Mutating an antibody Fv against the GspE N-terminal domain-containing protein

The target was the type II secretion system protein GspE N-terminal domain-containing protein from Myxococcia.

Target sequence: MNEQQKQELMNWLPEEMRSEEILEQKAEAVGFSLQEYYEILWHAFLESYINEERLLRGADEQALALVPLSLSQRFGILPIDYVEERKFLVIAALHRPTHEEDEFMRTLYKHIPVHDIKLFWARPEAFAKAQALNYQQDI

Starting Fv, with its heavy chain (HC) and light chain (LC) each numbered sequentially: VH: EVQLVESGGGLVQPGGSLRLSCAASGFTISSEWMSWVRQAPGKGLEWVASINPYNGNTDYADSVKGRFTISADTSKNTAYLQMNSLRAEDTAVYYCAREEIITFSADLWGQGTLVTVSS VL: DIQMTQSPSSLSASVGDRVTITCRASQDVRKYLAWYQQKPGKAPKLLIYSASSLQSGVPSRFSGSGSGTDFTLTISSLQPEDFATYYCQQSLKYPPTFGQGTKVEIK

Computed backbone of the complex, before any changes:
Amino acid sequence: MNEQQKQELMNWLPEEMRSEEILEQKAEAVGFSLQEYYEILWHAFLESYINEERLLRGADEQALALVPLSLSQRFGILPIDYVEERKFLVIAALHRPTHEEDEFMRTLYKHIPVHDIKLFWARPEAFAKAQALNYQQDI
Amino acid sequence: EVQLVESGGGLVQPGGSLRLSCAASGFTISSEWMSWVRQAPGKGLEWVASINPYNGNTDYADSVKGRFTISADTSKNTAYLQMNSLRAEDTAVYYCAREEIITFSADLWGQGTLVTVSS
Amino acid sequence: DIQMTQSPSSLSASVGDRVTITCRASQDVRKYLAWYQQKPGKAPKLLIYSASSLQSGVPSRFSGSGSGTDFTLTISSLQPEDFATYYCQQSLKYPPTFGQGTKVEIK
Repeated sequence: MNEQQKQELMNWLPEEMRSEEILEQKAEAVGFSLQEYYEILWHAFLESYINEERLLRGADEQALALVPLSLSQRFGILPIDYVEERKFLVIAALHRPTHEEDEFMRTLYKHIPVHDIKLFWARPEAFAKAQALNYQQDI
Repeated sequence: EVQLVESGGGLVQPGGSLRLSCAASGFTISSEWMSWVRQAPGKGLEWVASINPYNGNTDYADSVKGRFTISADTSKNTAYLQMNSLRAEDTAVYYCAREEIITFSADLWGQGTLVTVSS
Repeated sequence: DIQMTQSPSSLSASVGDRVTITCRASQDVRKYLAWYQQKPGKAPKLLIYSASSLQSGVPSRFSGSGSGTDFTLTISSLQPEDFATYYCQQSLKYPPTFGQGTKVEIK
């Protein structure tokens, strides 16, 4: 892993795990080198990302109605699916460090009238393509 | 290690009040629904209440609406059930559970705490 | 409210038997159906979610099938630790509702 990837991973980890010294101790406890432990954590981080083929298929119509272009641009989010019976929304979002995630989610709940949100991260290139596909009629 | 631990159960008279706590460890309660499910002696499972800790959205079973209040304190990583105007039919083991958001299924349960409502 | 009806209410079986439990919803719940196992004095344990998906750490002898209104839990070869009460639950619509339970006893 390069230094930029390590920084992204550190931002994703719980606050109590954000030092190489702590990660080294945890790796030793399970019989891994620090580098092996970084690779395990990096793989888990990558799996928090949305499938890009699903993203590019576009949002369900009900999900799209909940997240107009102005909200998508303001918060860096895209709607994916909506389960109306549970008022449950699945979104894709441009990645943020883990320590910012709680405040981001609280902000989303203030602007989107749903009971629950599941967030996946999206890579910037795929996000930009999907945003254009979802909202092309509203430009 | 991921776990939920309930506390606050006990014996209480009809019309009394009791507050249950559900302390989470190994995860934060902020991204998933926290729920209470009860089981009367020798009976099946009954959902009681759920809360989304980020926005405070709640839902209640009709049998407890107006008497019970679910709440969460994310700074303490703990959910609560305030039970007022208790009745004999509220006698049960009370479980707290974490509902997985995508599946809506309870993938983590506490050990339960017994509430007995008796004169 | 969506009513969940399990069948049978109880059954007796021997170690090694194939056991089948059914659950019927009064309304379409799509795939939002879970199966739980509960042993005496213990909390419920999730076995199957989304009708047919096996929860992590659950033995492969457990399987679920169905969608909509008719669902089945199957234990392919009953083990001594499988003697318990099994509950289905729909979680699509509030209030989430459980079946009445099926007690599996040793013969």

The effect of each mutation was inferred from a modelled complex, so structures and outcomes alike were computed, not measured.

The first variant had lysine in place of HC Ile101, in CDR-H3, and was predicted to be advantageous. The isoleucine had rested against the target's Phe88 and Lys118. Lysine kept the Phe88 contact and reached Asp116, forming a salt bridge, while HC Ile102 also came against Phe88. A long aliphatic stem with a positive tip probably suited a site where an aromatic ring lay near a carboxylate. This became the best design so far.

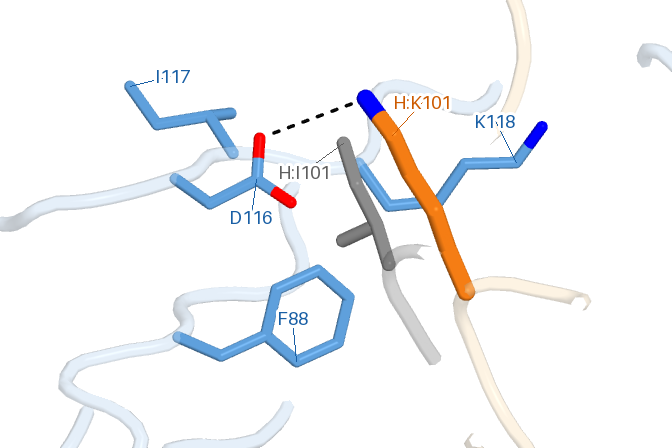
Lysine (orange) in place of HC Ile101 (gray), with target residues Phe88, Asp116, Ile117 and Lys118 in blue. In every panel, a dashed line is a polar contact in that particular model; the text follows the consensus of the predictions, so the two can differ.

Valine in place of LC Ser91, in CDR-L3, was predicted to be tolerated, with no clear gain. Both residues hydrogen bonded to the target's Arg86 through their backbone, which may explain why the side chain mattered little. LC Leu92 added a backbone hydrogen bond to the same arginine, without evident benefit. The serine stayed.

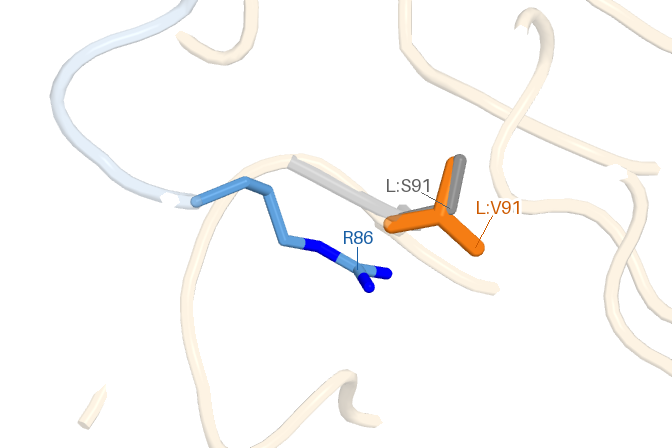
Valine in place of LC Ser91, beside target Arg86.

With leucine in place of HC Tyr54, in CDR-H2, the Fv was more likely to bind, by the model. Tyrosine had hydrogen bonded to the side chain and backbone of the target's Asp102 and lain against Asp102, Met105 and Tyr109. Leucine gave up those bonds but kept the packing and extended it to Arg106. Around it, HC Ser30 gained a hydrogen bond to Asp102, HC Asn52 gained one to Tyr109, and HC Trp33 met His115. The smaller side chain may have let the loops settle closer to this helical face. The mutation was carried forward.

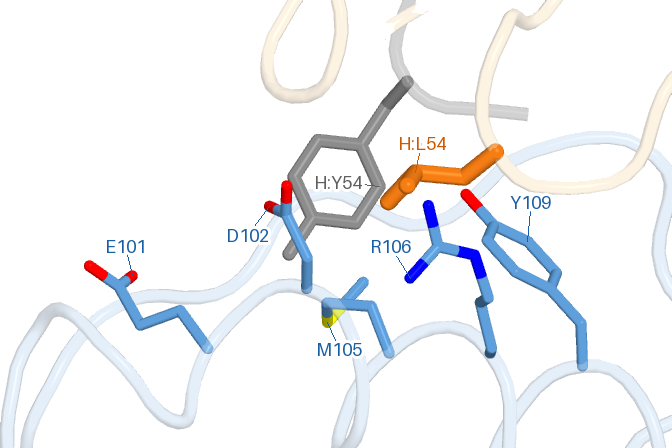
Leucine in place of HC Tyr54, with target Asp102, Met105, Arg106 and Tyr109.

The next variant combined glutamate in place of HC Asn57, in CDR-H2, with methionine in place of HC Lys101, and the pair was predicted to be damaging. Glutamate still touched the target's His115 but lacked asparagine's hydrogen bonds to its side chain and backbone, and HC Asp59 lost its bond to that histidine too. Methionine lay against Phe88 and Lys118, as lysine had in the best design so far, but could supply neither the Asp116 salt bridge nor lysine's hydrogen bond to the Ile117 backbone. Either mutation could have been responsible, and both were dropped.

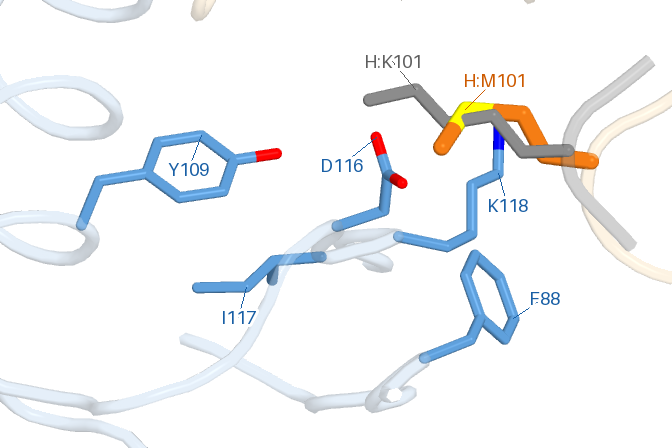
Methionine in place of HC Lys101, with target Phe88, Asp116, Ile117 and Lys118.

Arginine in place of HC Asn55, also in CDR-H2, left the predicted likelihood of binding about the same. It remained against the target's Tyr109, added packing on His115, and traded a hydrogen bond to the His115 backbone for one to the Val114 backbone. Meanwhile HC Trp33 and HC Asn57 lost contacts with His115, so gains and losses may have cancelled. The asparagine was retained.

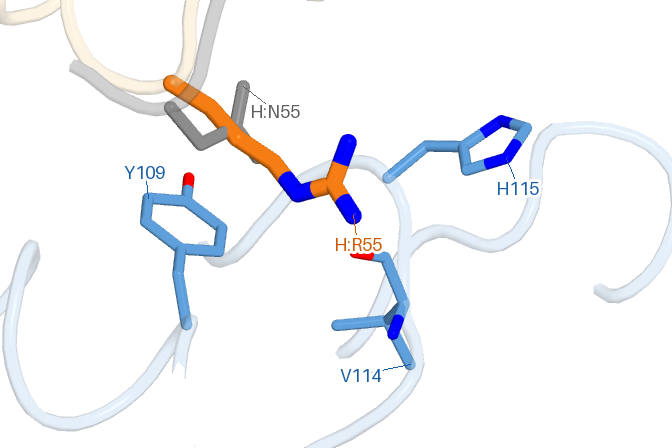
Arginine in place of HC Asn55, with target Tyr109, Val114 and His115.

Serine in place of HC Glu99, in CDR-H3, made binding less likely, by the model. The glutamate had formed a salt bridge with the target's Arg86, whereas the short, neutral serine made no lasting contact with the target. Losing that charge pair was the likely cause, and the glutamate stayed.

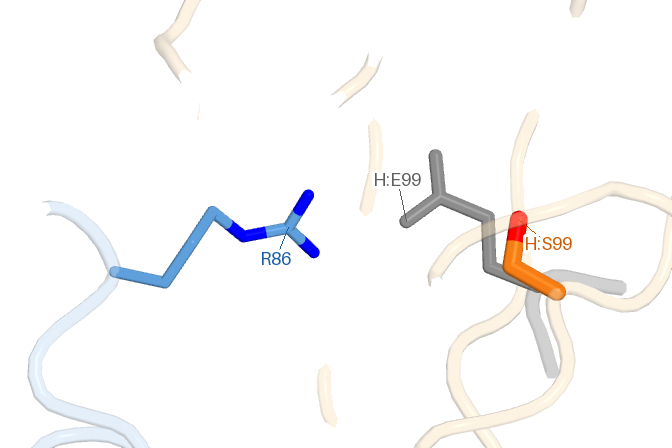
Serine in place of HC Glu99, near target Arg86.

Isoleucine in place of HC Ser30, in CDR-H1, was predicted to be damaging. It replaced a hydrogen bond to the target's Asp102 with simple packing, a poor exchange beside a carboxylate. Farther away, HC Asn57 lost a hydrogen bond to His115, and HC Lys101 lost its contacts with Lys118 and the Ile117 backbone, suggesting that the added bulk shifted the fit. It was not kept.

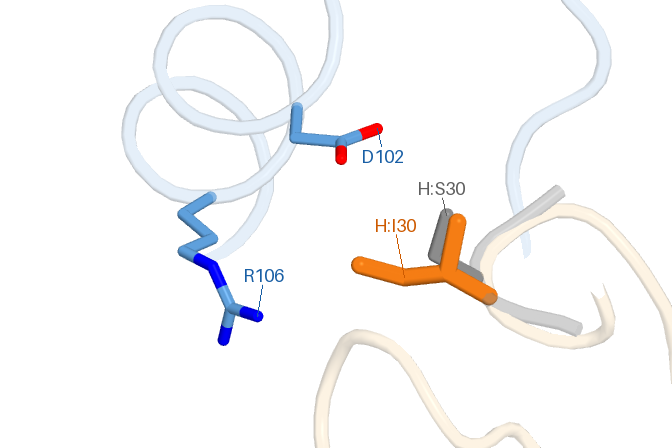
Isoleucine in place of HC Ser30, with target Asp102 and Arg106.

Isoleucine in place of HC Trp33, in CDR-H1, came together with histidine in place of HC Asn57, and the model found this variant more likely to bind. Tryptophan had touched the target's His115 and Asp116, while isoleucine touched only Asp116. Histidine preserved the packing and side-chain hydrogen bond with His115 but not the bond to its backbone, and HC Asp59 lost its bond to His115. These thinner contacts did not explain the gain. Removing a bulky ring might have eased crowding, but neither mutation was tested alone. Both entered the best design so far.

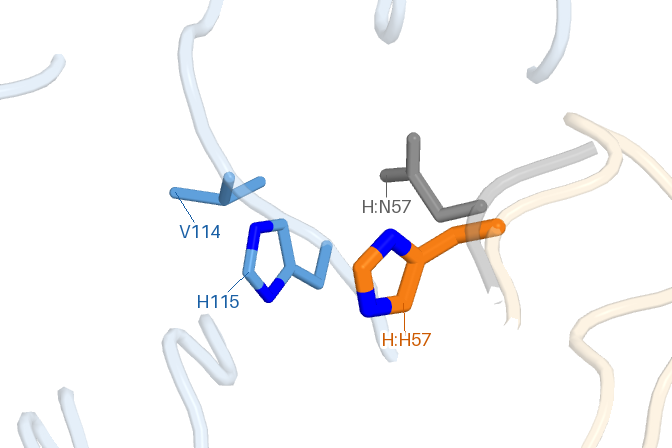
Histidine in place of HC Asn57, with target Val114 and His115.

A variant with asparagine in place of HC Leu54 and phenylalanine in place of HC Lys101 was much less likely to bind, by the model. The polar asparagine only grazed the target's Asp102, Met105 and Tyr109, where leucine had packed, and no longer reached Arg106. Phenylalanine lay against Phe88 and Lys118 but lost the Asp116 salt bridge and the bond to the Ile117 backbone. Weakening separate patches at once probably accounted for the size of the drop, though their shares were unknown. Neither mutation was kept.

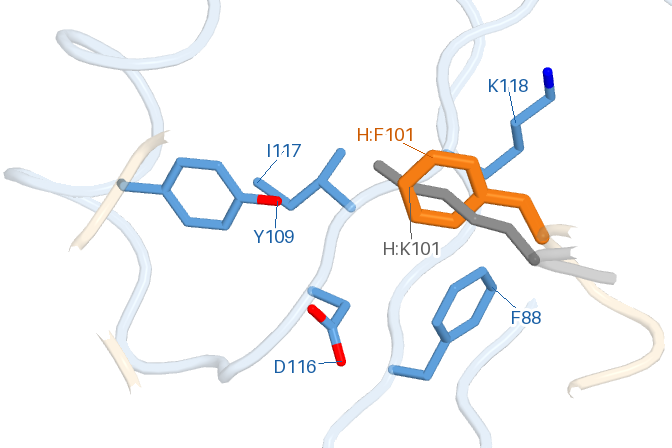
Phenylalanine in place of HC Lys101, with target Phe88, Asp116, Ile117 and Lys118.

Isoleucine in place of HC Lys101, a return to the starting residue, was predicted to be damaging. It touched only the target's Phe88, giving up lysine's contacts with Asp116, Ile117 and Lys118. As a single mutation, it supported the inference that hydrophobic packing here could not replace a positive group able to reach the aspartate. Lysine stayed.

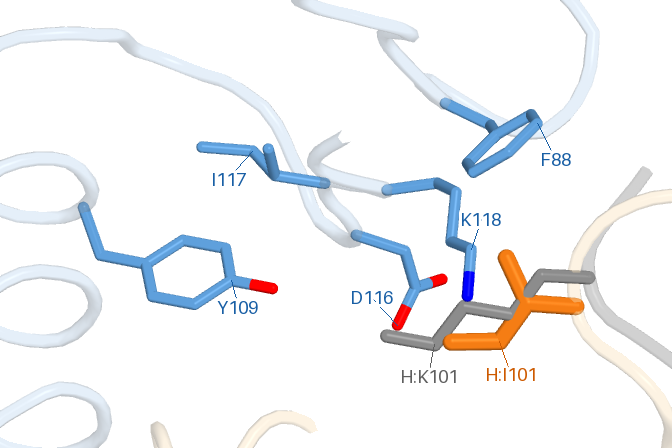
Isoleucine in place of HC Lys101, with target Phe88, Asp116, Ile117 and Lys118.

Isoleucine in place of HC Asn55, paired with methionine in place of HC Phe104 in CDR-H3, was predicted to be tolerated. Isoleucine packed against the target's Tyr109 and His115 without asparagine's bond to the His115 backbone, and HC Asn52 lost its hydrogen bond to Asp116. Methionine covered Val83, Arg86 and Phe88 just as phenylalanine had, suggesting that a flexible hydrophobic chain could stand in for the ring. With no clear gain, the pair was left behind.

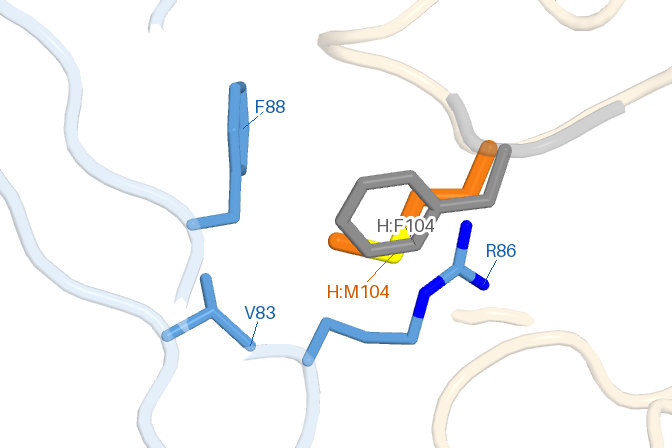
Methionine in place of HC Phe104, with target Val83, Arg86 and Phe88.

Arginine in place of HC His57 made binding neither more nor less likely, by the model. It still lay against the target's His115 but did not hydrogen bond to it, so that bond seemed dispensable. The histidine remained.

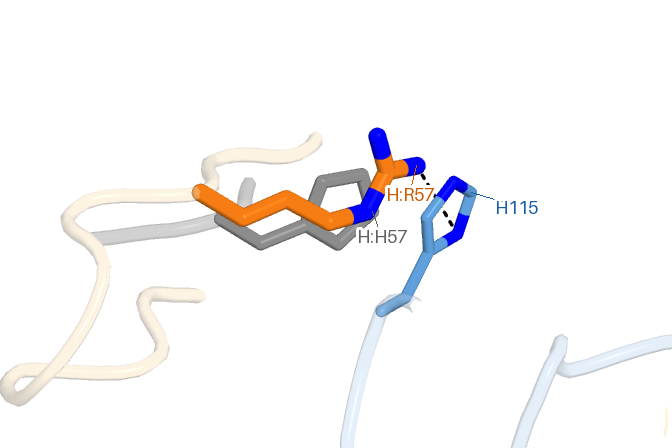
Arginine in place of HC His57, beside target His115.

Arginine in place of HC Leu54, together with asparagine in place of HC Phe104, was predicted to be severely damaging. The model could not place the Fv reliably, so no new contacts could be read. Leucine had covered the target's Asp102, Met105, Arg106 and Tyr109, and phenylalanine had covered Val83, Arg86 and Phe88. Putting charged or polar groups on both partly hydrophobic patches plausibly undid the fit, but the effects could not be separated. Both mutations were discarded.

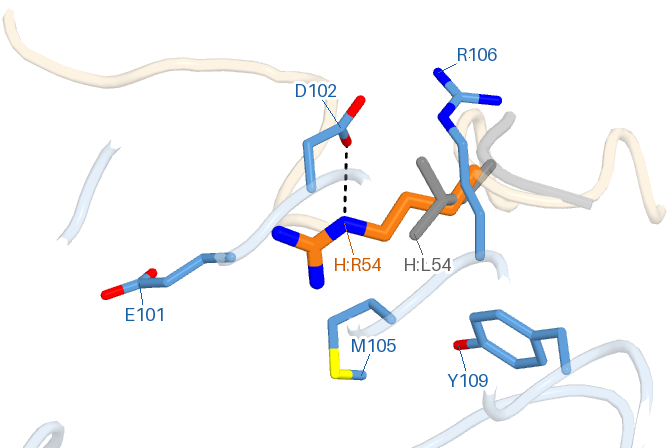
Arginine in place of HC Leu54, with target Asp102, Met105, Arg106 and Tyr109.

Valine in place of HC Ile102, in CDR-H3, was predicted to be tolerated. One carbon smaller, it kept the contacts with the target's Lys118 and Phe120 but lost Phe88. HC Lys101 and HC Phe104 also covered that ring, which perhaps made the loss unimportant. The best design so far was unchanged.

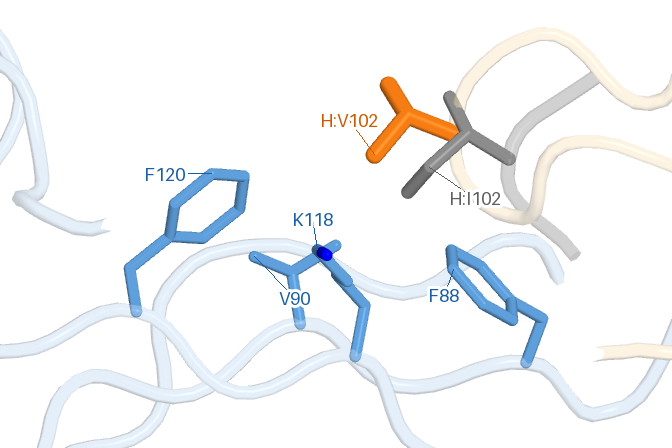
Valine in place of HC Ile102, with target Phe88, Lys118 and Phe120.

Isoleucine in place of HC Lys101, this time with asparagine in place of LC Ser91, made the Fv less likely to bind, by the model. Isoleucine touched the target's Phe88 and Lys118 but lacked lysine's polar bonds to Asp116 and Ile117. Asparagine preserved the backbone hydrogen bond to Arg86. Since the isoleucine had been unfavorable alone, it was the probable cause. Neither mutation was adopted.

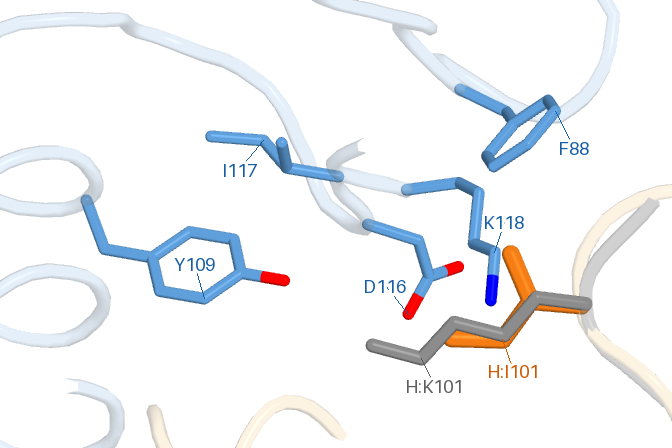
Isoleucine in place of HC Lys101, with target Phe88, Asp116, Ile117 and Lys118.

Tyrosine in place of HC His57 was predicted to be neutral. It packed against the target's His115 without histidine's hydrogen bond. HC Asn52 lost its bond to Asp116, and HC Glu99 came close to that like-charged aspartate, yet neither change carried an evident cost. The histidine was kept.

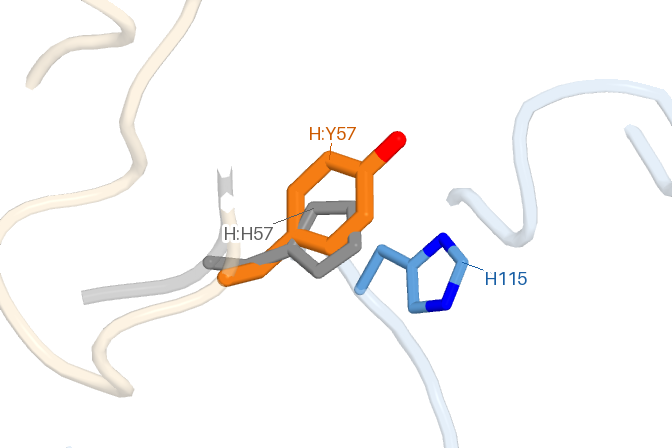
Tyrosine in place of HC His57, beside target His115.

The best design overall carried isoleucine in place of HC Trp33, leucine in place of HC Tyr54, histidine in place of HC Asn57 and lysine in place of HC Ile101, with the LC unchanged. By the model, it was far more likely to bind than the starting Fv, and its interface was predicted with confidence.

Final sequence: VH: EVQLVESGGGLVQPGGSLRLSCAASGFTISSEIMSWVRQAPGKGLEWVASINPLNGHTDYADSVKGRFTISADTSKNTAYLQMNSLRAEDTAVYYCAREEKITFSADLWGQGTLVTVSS VL: DIQMTQSPSSLSASVGDRVTITCRASQDVRKYLAWYQQKPGKAPKLLIYSASSLQSGVPSRFSGSGSGTDFTLTISSLQPEDFATYYCQQSLKYPPTFGQGTKVEIK

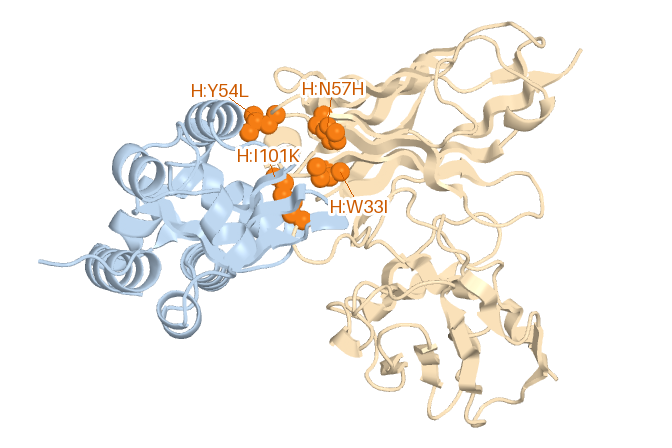
The whole final complex, with the target in pale blue, the binder in pale orange and the side chains that differ from the start as orange spheres.

Taken together, the predictions favored complementary charges set among hydrophobic contacts. The target's Asp116 was best met by lysine at HC position 101, and its Arg86 by glutamate at HC position 99. The helical face from Asp102 to Tyr109 favored leucine over tyrosine at HC position 54, with a small hydrogen-bonding serine at HC position 30. The patch around target Val83, Phe88 and Phe120 suited hydrophobic side chains, accepting isoleucine or valine at HC position 102 and phenylalanine or, in a paired variant, methionine at HC position 104.

Near target His115, HC isoleucine 33 and HC histidine 57 were favored as a pair, while HC positions 55 and 57 allowed varied side chains. LC position 91, which bonded through its backbone, was also permissive. The contacts of HC Asn52, those of LC Arg30, Leu92 and Lys93 with target Glu85, and those of LC Tyr94 with target Arg86 were not tested by mutating these residues.

The predictions argued against giving up the salt bridges at HC positions 99 and 101 or placing hydrophobic bulk at HC position 30. They also disfavored polar or charged replacements at HC positions 54 and 104, although that evidence came only from paired mutations.